The target was subunit F of a V-type ATP synthase from Chloroflexota, or possibly one domain of it. The binder was a 112-residue nanobody, numbered here sequentially along its chain and not by an antibody scheme.

Target sequence: MARITVITTSDLAPGFRLTGARVLVADDAARAERLLRQELEEGRPGIIALLEPFYHALPEDLLHRIQTEYEPLVMPLPDGLPGRGQIARRQRLAEMMRRVIGYSLTFRGEEA

Starting nanobody: EVQLVESGGGLVQAGGSLRLSCVASGINLSDDIIAWYRQPPGNERDWVATILDDLTIYADSVKGRFTVSRDNAKNTLYLQMNSLEPEDTATYYCWDFFDQIWGQGTLVTVSS

Predicted complex (target, then binder):
Amino acid sequence: MARITVITTSDLAPGFRLTGARVLVADDAARAERLLRQELEEGRPGIIALLEPFYHALPEDLLHRIQTEYEPLVMPLPDGLPGRGQIARRQRLAEMMRRVIGYSLTFRGEEA
Amino acid sequence: EVQLVESGGGLVQAGGSLRLSCVASGINLSDDIIAWYRQPPGNERDWVATILDDLTIYADSVKGRFTVSRDNAKNTLYLQMNSLEPEDTATYYCWDFFDQIWGQGTLVTVSS
Repeated sequence: MARITVITTSDLAPGFRLTGARVLVADDAARAERLLRQELEEGRPGIIALLEPFYHALPEDLLHRIQTEYEPLVMPLPDGLPGRGQIARRQRLAEMMRRVIGYSLTFRGEEA
Repeated sequence: EVQLVESGGGLVQAGGSLRLSCVASGINLSDDIIAWYRQPPGNERDWVATILDDLTIYADSVKGRFTVSRDNAKNTLYLQMNSLEPEDTATYYCWDFFDQIWGQGTLVTVSS
């Protein structure tokens, strides 16, 4: 069974747990990289979704590996909606959660 | 003040059905991320389902038996529970993610 894993910060983790995904917490890029490497060593099929700032902070050799190897598929979670207020923050989190829910529905064949 | 009020709980025989309601005030349910949780006697609260816009997702233990829906005109969230099992016995809560607000809960008891 394909597994959906999200690597996210502690302040966003509660939201991602509502998507049914497995959640790993990293509050800095070094920890996010360590968690990603551990997940890649396990090699379980599925998706690893990684907050976009952590994705872009990965060393080039690791970026090349995840962009050329598709099991598990490693995808950035964009937080790129413009805006700075509390409403914009809520919209960004909701959009990221929608994306993770979409992964689960697509890869697990779940009906809405 | 944000409030969530659950209702519709009760005693039902195994195999039966029950519909719970969660009426919200102080927020607009269509603009929020709402979840159903349940707390079996003597246990921690377990995630049951989430609704985000038109997307719904369910815990594996209830998938295919429970359905979430929303009536925006009544600002009410519903949990339709079918094919109930004794293991579904719990106090059911709705939870507003953005405001971190729980309802008071409604007790569902499923007898064998």

The site joined two helical stretches of the target. One held Pro14, Gly15, Leu18 and Thr19. The other ran from Arg90 to Leu105, mixing hydrophobic side chains with the charged Arg90 and Arg98.

All structures and outcomes here were computed, not measured, so every statement about binding is a prediction. Each step made several replacements in the parent, the best design up to that point.

## Step 1: D32S and L55F

The binder's Asp32, in CDR1, had no steady contact, while Leu55 in CDR2 lay against target Arg98 and Ile101. Predicted affinity increased, and this design became the parent. Ser32 also stayed clear of the target, but Phe55 kept Ile101 and traded Arg98 for Leu105. The larger ring plausibly covered more of the hydrophobic helix face, though neither replacement was tested alone.

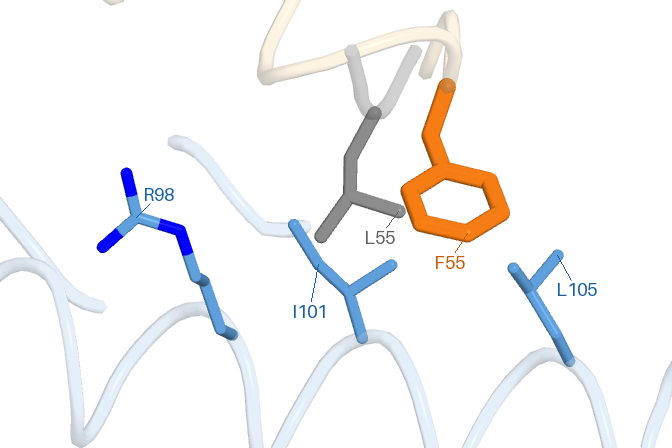
L55F beside target Arg98, Ile101 and Leu105, with the old side chain gray, the new one orange and the target blue. Only one of the repeated predictions is pictured each time, with dashes for its possible hydrogen bonds; a bond that most other predictions lack is treated as absent in the text.

## Step 2: T50S, F55S and I57V

In CDR2, Thr50 touched target Leu18 and hydrogen-bonded to its backbone, Phe55 covered Ile101 and Leu105, and Ile57 also met Ile101. The result was a large predicted loss, with no reliable binding geometry. All three side chains shrank, probably removing too much nonpolar surface at once.

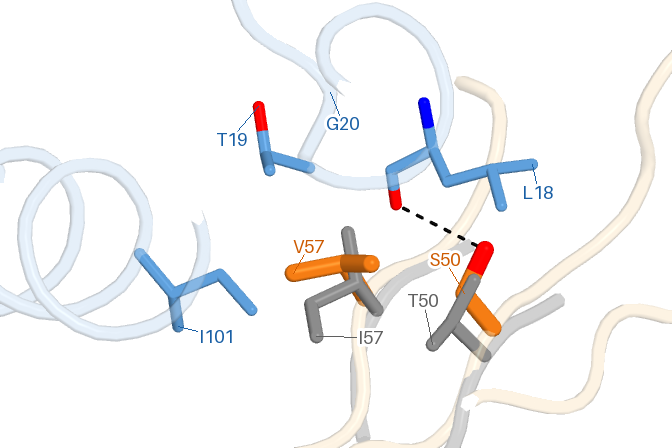
I57V and T50S with target Leu18, Thr19, Gly20 and Ile101.

## Step 3: L52I, F97L and Q100S

The binder's Leu52 rested on target Met97, Arg98 and Ile101. In CDR3, Phe97 touched target Arg90, Leu93 and Met97, and Gln100 touched Arg90. The variant outperformed the parent in silico and replaced it.

Leu97 now bridged both helices through target Pro14, Gly15, Leu18 and Met97, while Ile52 only grazed the surface and Ser100 had no steady contact. The binder's Ala35 reached Leu18, and Asp99 regained a salt bridge to Arg90 that the starting design had. A snugger CDR3 fit may explain the gain, but no single replacement can take the credit.

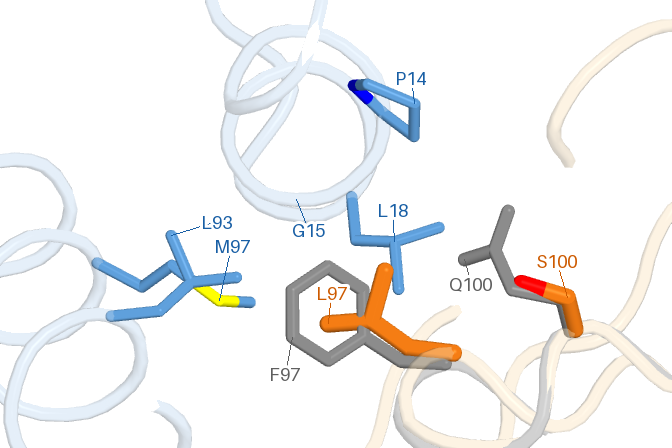
F97L and Q100S near target Pro14, Gly15, Leu18 and Met97, with the old binder laid onto the new pose.

## Step 4: T56I, F98L and S100K

Of these binder residues, only Phe98 had a steady contact, against target Arg90. Predicted affinity decreased sharply, and no dependable complex emerged. An aromatic ring can stack against arginine in a way leucine cannot, and Lys100 may have put an unwelcome positive charge nearby.

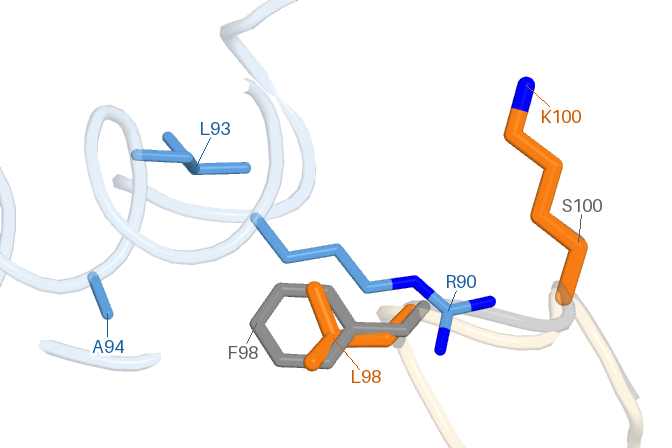
F98L and S100K near target Arg90, Leu93 and Ala94, with the variant laid onto the parent's pose.

## Step 5: T50F and W95I

The binder's Thr50 held target Leu18, and Trp95 in CDR3 covered both Pro14 and Leu18. The pair came out far behind in the prediction, without a trustworthy pose. Phe50 lacked a hydroxyl for the backbone hydrogen bond and Ile95 was much smaller than tryptophan, so the pocket around Leu18 probably lost its shape.

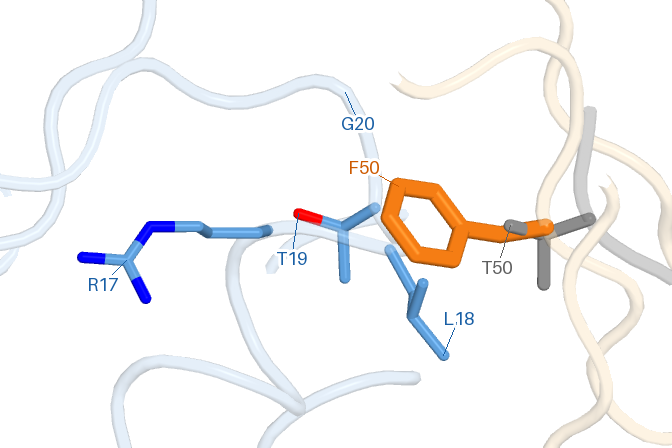
T50F near target Arg17, Leu18, Thr19 and Gly20, with the variant laid onto the parent's pose.

## Step 6: I33Y and F98Y

Ile33, in CDR1, sat on target Ala94 and Met97, and the binder's Phe98 leaned on Arg90. These replacements were expected to reduce affinity greatly, and the binder's placement became uncertain. Tyr33 may have been too bulky for its spot. Tyr98 kept a ring, though its added hydroxyl could also have fitted poorly.

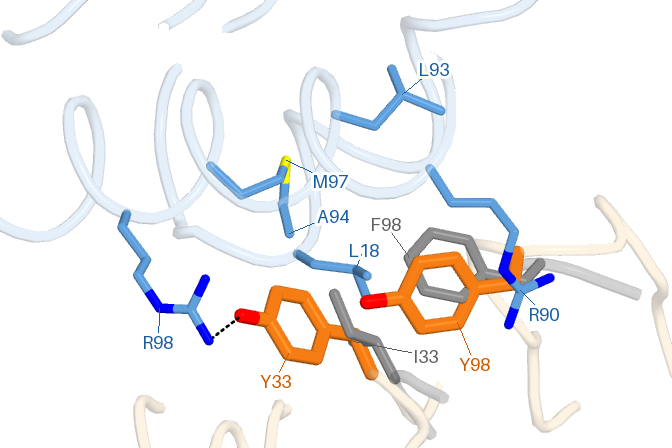
I33Y and F98Y with target Arg90, Leu93, Ala94 and Met97.

## Step 7: I33F, D53E and L97W

The binder's Ile33 and Leu97 both touched target Met97, with Leu97 also reaching the Leu18 helix, and Asp53 formed a salt bridge with Arg98. The variant underperformed badly in silico and had no convincing pose. Glu53 preserved the charge, so crowding by two large rings near target Met97 seemed the likelier cause.

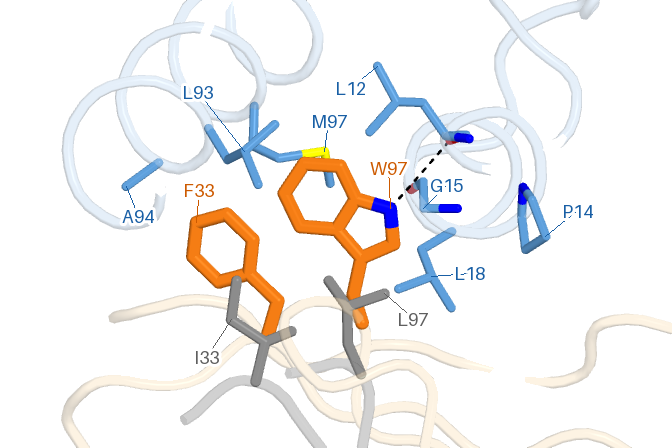
L97W and I33F around target Pro14, Leu18, Ala94 and Met97.

## Step 8: I57V and F98L

The binder's Ile57 spanned target Thr19 and Ile101, while Phe98 met Arg90. Predicted affinity decreased. Val57 kept only Thr19, and although Leu98 still touched Arg90, the salt bridge from Asp99 disappeared, as did Phe55's contact with target Leu105. The ring at binder position 98 may have helped hold CDR3 in place.

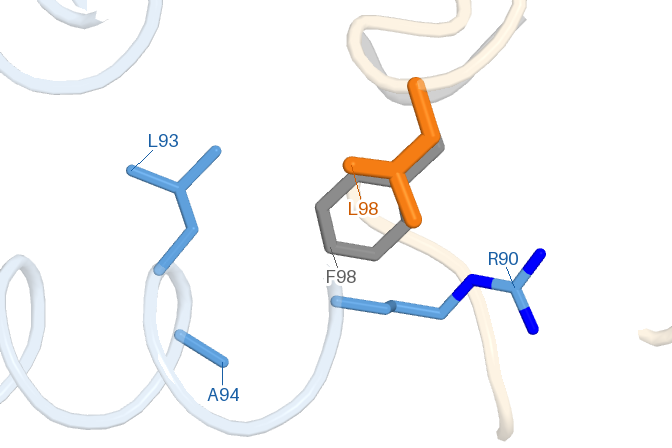
F98L beside target Arg90, Leu93 and Ala94.

## Step 9: D53G and L97V

The binder's Asp53 paired with target Arg98, and Leu97 lay between the helices. A large predicted loss followed, and the nanobody moved to a different pose. Gly53 had no steady contact, and Val97 merely brushed target Gly46 and Leu73. Losing a charge pair and shortening a central side chain probably left too little to hold the original site.

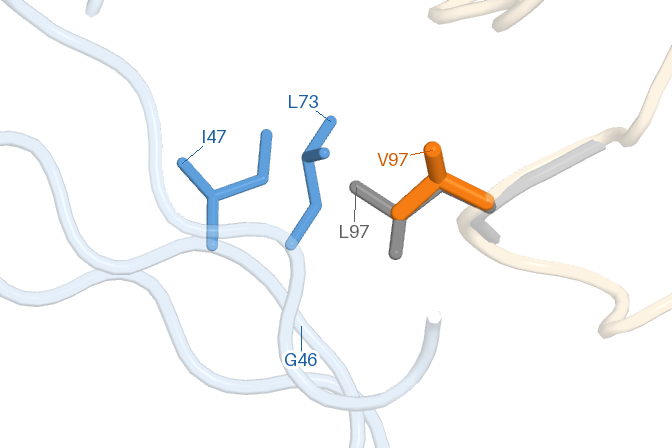
L97V near target Gly46, Ile47 and Leu73, with the old binder laid onto the new pose.

## Step 10: L97N and F98E

These CDR3 neighbours touched the nonpolar patch around target Leu18 and the side chain of Arg90, respectively. The variant fell far behind in the prediction, with no clear docking position. Asparagine likely suited that patch poorly, and any attraction between Glu98 and Arg90 did not compensate.

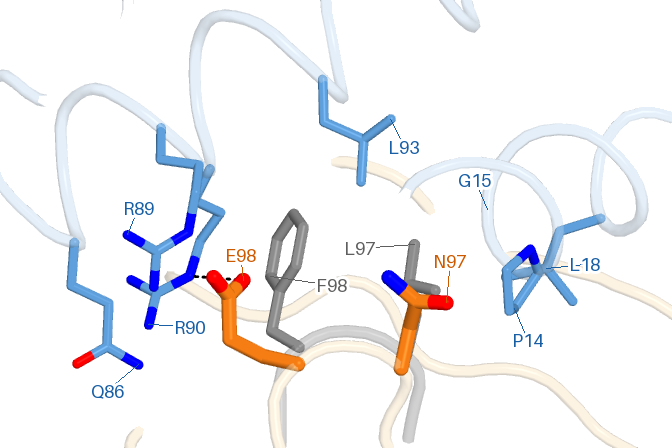
L97N and F98E with target Pro14, Leu18, Arg89 and Arg90.

## Step 11: I57G and F98L

In the parent, Ile57 contacted target Thr19 and Ile101, and Phe98 contacted Arg90. Predicted affinity dropped steeply, and the complex could not be modelled with confidence. This design differed from step 8 only in having glycine for valine, suggesting that position 57 needed a side chain for packing or for backbone stiffness.

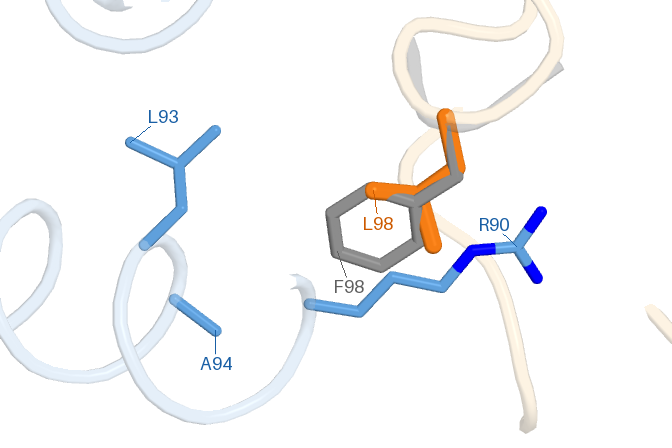
F98L near target Arg90, Leu93 and Ala94, with the variant laid onto the parent's pose.

## Step 12: I52Q, L97I and D99N

The binder's Ile52 skimmed the helix around target Arg98, Leu97 touched both helices, and Asp99 paired with Arg90. The changes were expected to reduce affinity substantially and gave no reliable pose. Asn99 could not form a salt bridge, Gln52 was polar, and isoleucine's branch near the backbone may have fitted position 97 poorly.

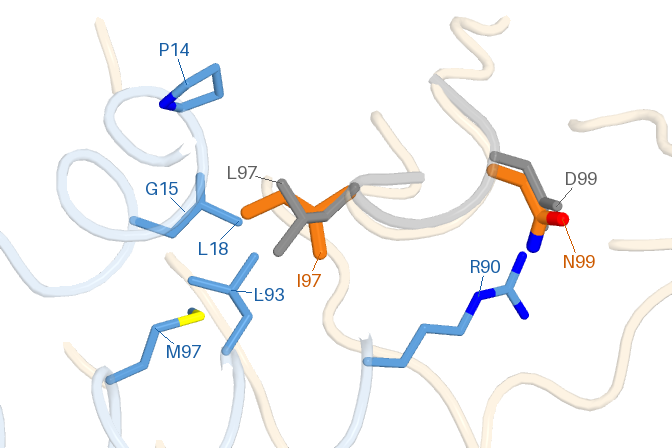
L97I and D99N near target Pro14, Leu18, Arg90 and Met97, with the variant laid onto the parent's pose.

## Step 13: F98L and S100Q

The binder's Phe98 lay against target Arg90, whereas Ser100 had no lasting partner. This was a large predicted loss, and the pose was unresolved. Gln100 had been accommodated in the starting design, so suspicion fell mainly on the missing ring.

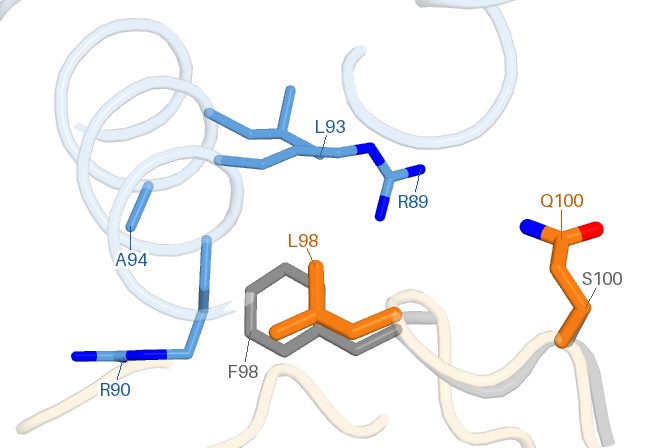
F98L and S100Q with target Arg89, Arg90, Leu93 and Ala94.

## Step 14: I52L and I57V

In CDR2, Ile52 made only glancing contact with target Ala94, Met97, Arg98 and Ile101, while Ile57 touched Thr19 and Ile101. The variant came out ahead in the prediction and became the parent.

Leu52, the starting residue, again sat firmly on target Met97, Arg98 and Ile101, and Val57 kept Ile101 alone. Leucine's branch, farther from the backbone, probably reached the helix better. Valine was evidently tolerable at 57, which pointed toward F98L as the trouble in step 8.

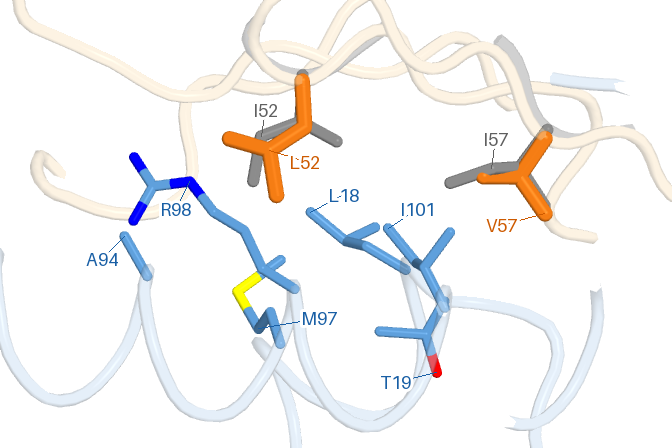
I52L and I57V with target Thr19, Met97, Arg98 and Ile101.

## Step 15: L52G, D54N and F98L

The binder's Leu52 covered target Met97, Arg98 and Ile101, and Asp54 had no steady contact. Phe98 lay against Arg90, now with a backbone hydrogen bond too. Predicted affinity decreased greatly, leaving no credible pose. Gly52 and Leu98 probably weakened the grip at two places along the same target helix.

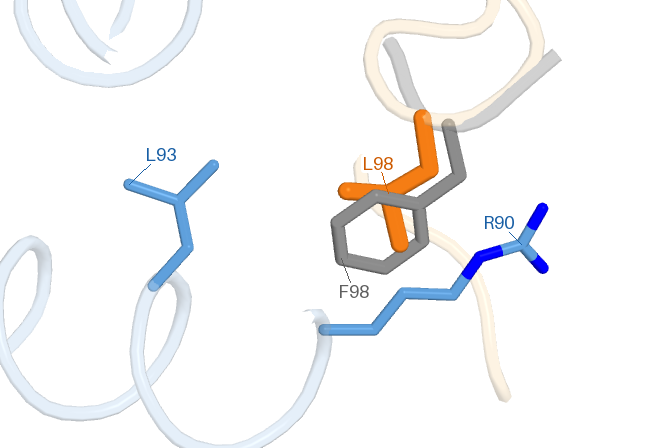
F98L beside target Arg90 and Leu93, with the variant laid onto the parent's pose.

## Step 16: D53E, F98I and D99I

The binder's Asp53 paired with target Arg98, while Phe98 and Asp99 both engaged Arg90. The design severely underperformed in silico, and its placement was unreliable. The two isoleucines offered Arg90 neither a ring nor a negative charge, a likely cause, while the effect of Glu53 remained unclear.

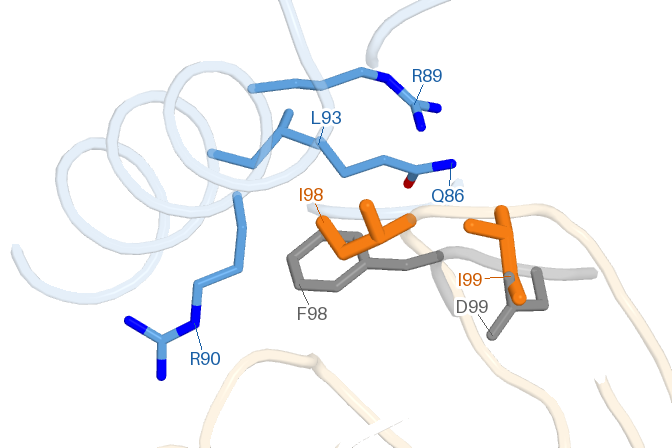
F98I and D99I with target Gln86, Arg89, Arg90 and Leu93.

## Step 17: L52M, F98Q and D99Q

The binder's Leu52 rested on the helix around target Arg98, and Phe98 and Asp99 held Arg90. The outcome was a heavy predicted loss with no well-defined complex. Methionine kept position 52 hydrophobic, so the neutral glutamines facing Arg90 were the stronger suspects.

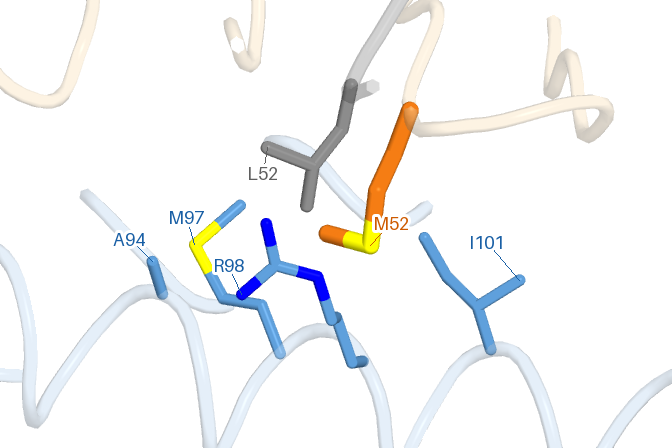
L52M with target Ala94, Met97, Arg98 and Ile101.

## Step 18: V57Y and F98L

The binder's Val57 touched target Ile101, and Phe98 held Arg90. This pair was expected to reduce affinity markedly. Tyr57 added target Thr19, and the binder's Ser30 and Ser32 gained backbone hydrogen bonds to Arg90. However, Leu98 lacked the hydrogen bond Phe98 had made, Ile33 left target Ala94, and Leu52 slid toward it, off Arg98 and Ile101. The new contacts apparently could not repay that shift.

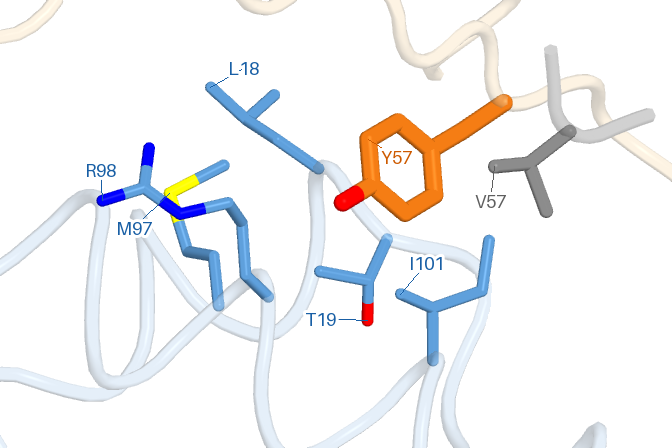
V57Y with target Leu18, Thr19, Arg98 and Ile101.

## Step 19: T56Y and F98Q

The binder's Thr56 brushed target Glu111 and Ala112, while Phe98 engaged Arg90. The variant ended well behind in the prediction. Tyr56 found no steady contact, and Gln98 touched Arg90 without the backbone hydrogen bond. Phe55 gained target Arg98, but Leu52 lost Ile101 and Trp95 lost Pro14, suggesting a looser fit on both helices.

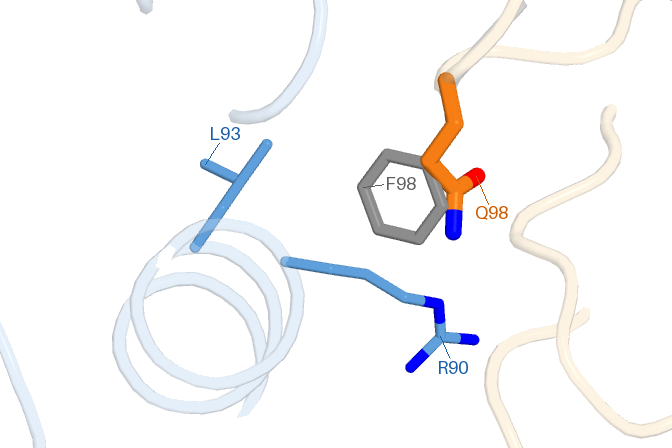
F98Q beside target Arg90 and Leu93.

## What the predictions favored

The best design came from step 14 and carried D32S, L55F, I57V, F97L and Q100S. It showed a large predicted gain over the start, with moderate confidence in the modelled interface.

Final nanobody: EVQLVESGGGLVQAGGSLRLSCVASGINLSDSIIAWYRQPPGNERDWVATILDDFTVYADSVKGRFTVSRDNAKNTLYLQMNSLEPEDTATYYCWDLFDSIWGQGTLVTVSS

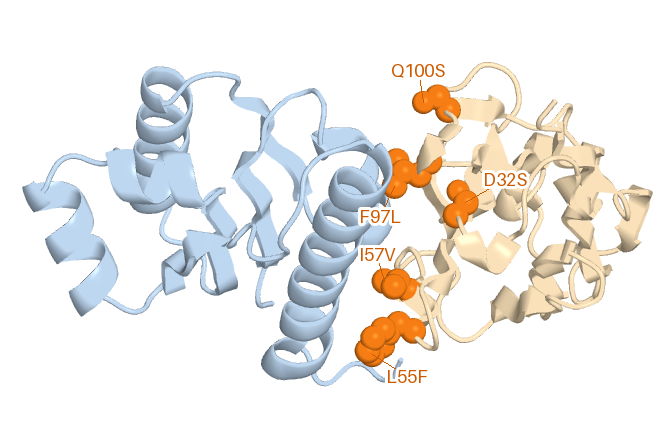
The final complex, with the target pale blue, the binder pale orange and the side chains that differ from the start as orange spheres.

The predictions favored enclosing target Leu18 with the binder's Ala35, Tyr37, Trp47, Thr50, Trp95 and Leu97, with Thr50 supplying a hydrogen bond. On the other helix, they favored hydrophobic side chains of fitting size: Ile33 and Leu52 over target Met97, Phe55 over Ile101 and Leu105, and Val57 beside Ile101.

The target's arginines were best matched by acids, Asp53 for Arg98 and Asp99 for Arg90, with the binder's Phe98 also against Arg90. Every design that replaced Phe98 came out behind, although it was never changed alone. With the same caveat, the predictions argued against aromatics at binder positions 33 and 50, glycine in place of CDR2 contacts, polar, beta-branched or oversized residues at 97, and removing either salt bridge.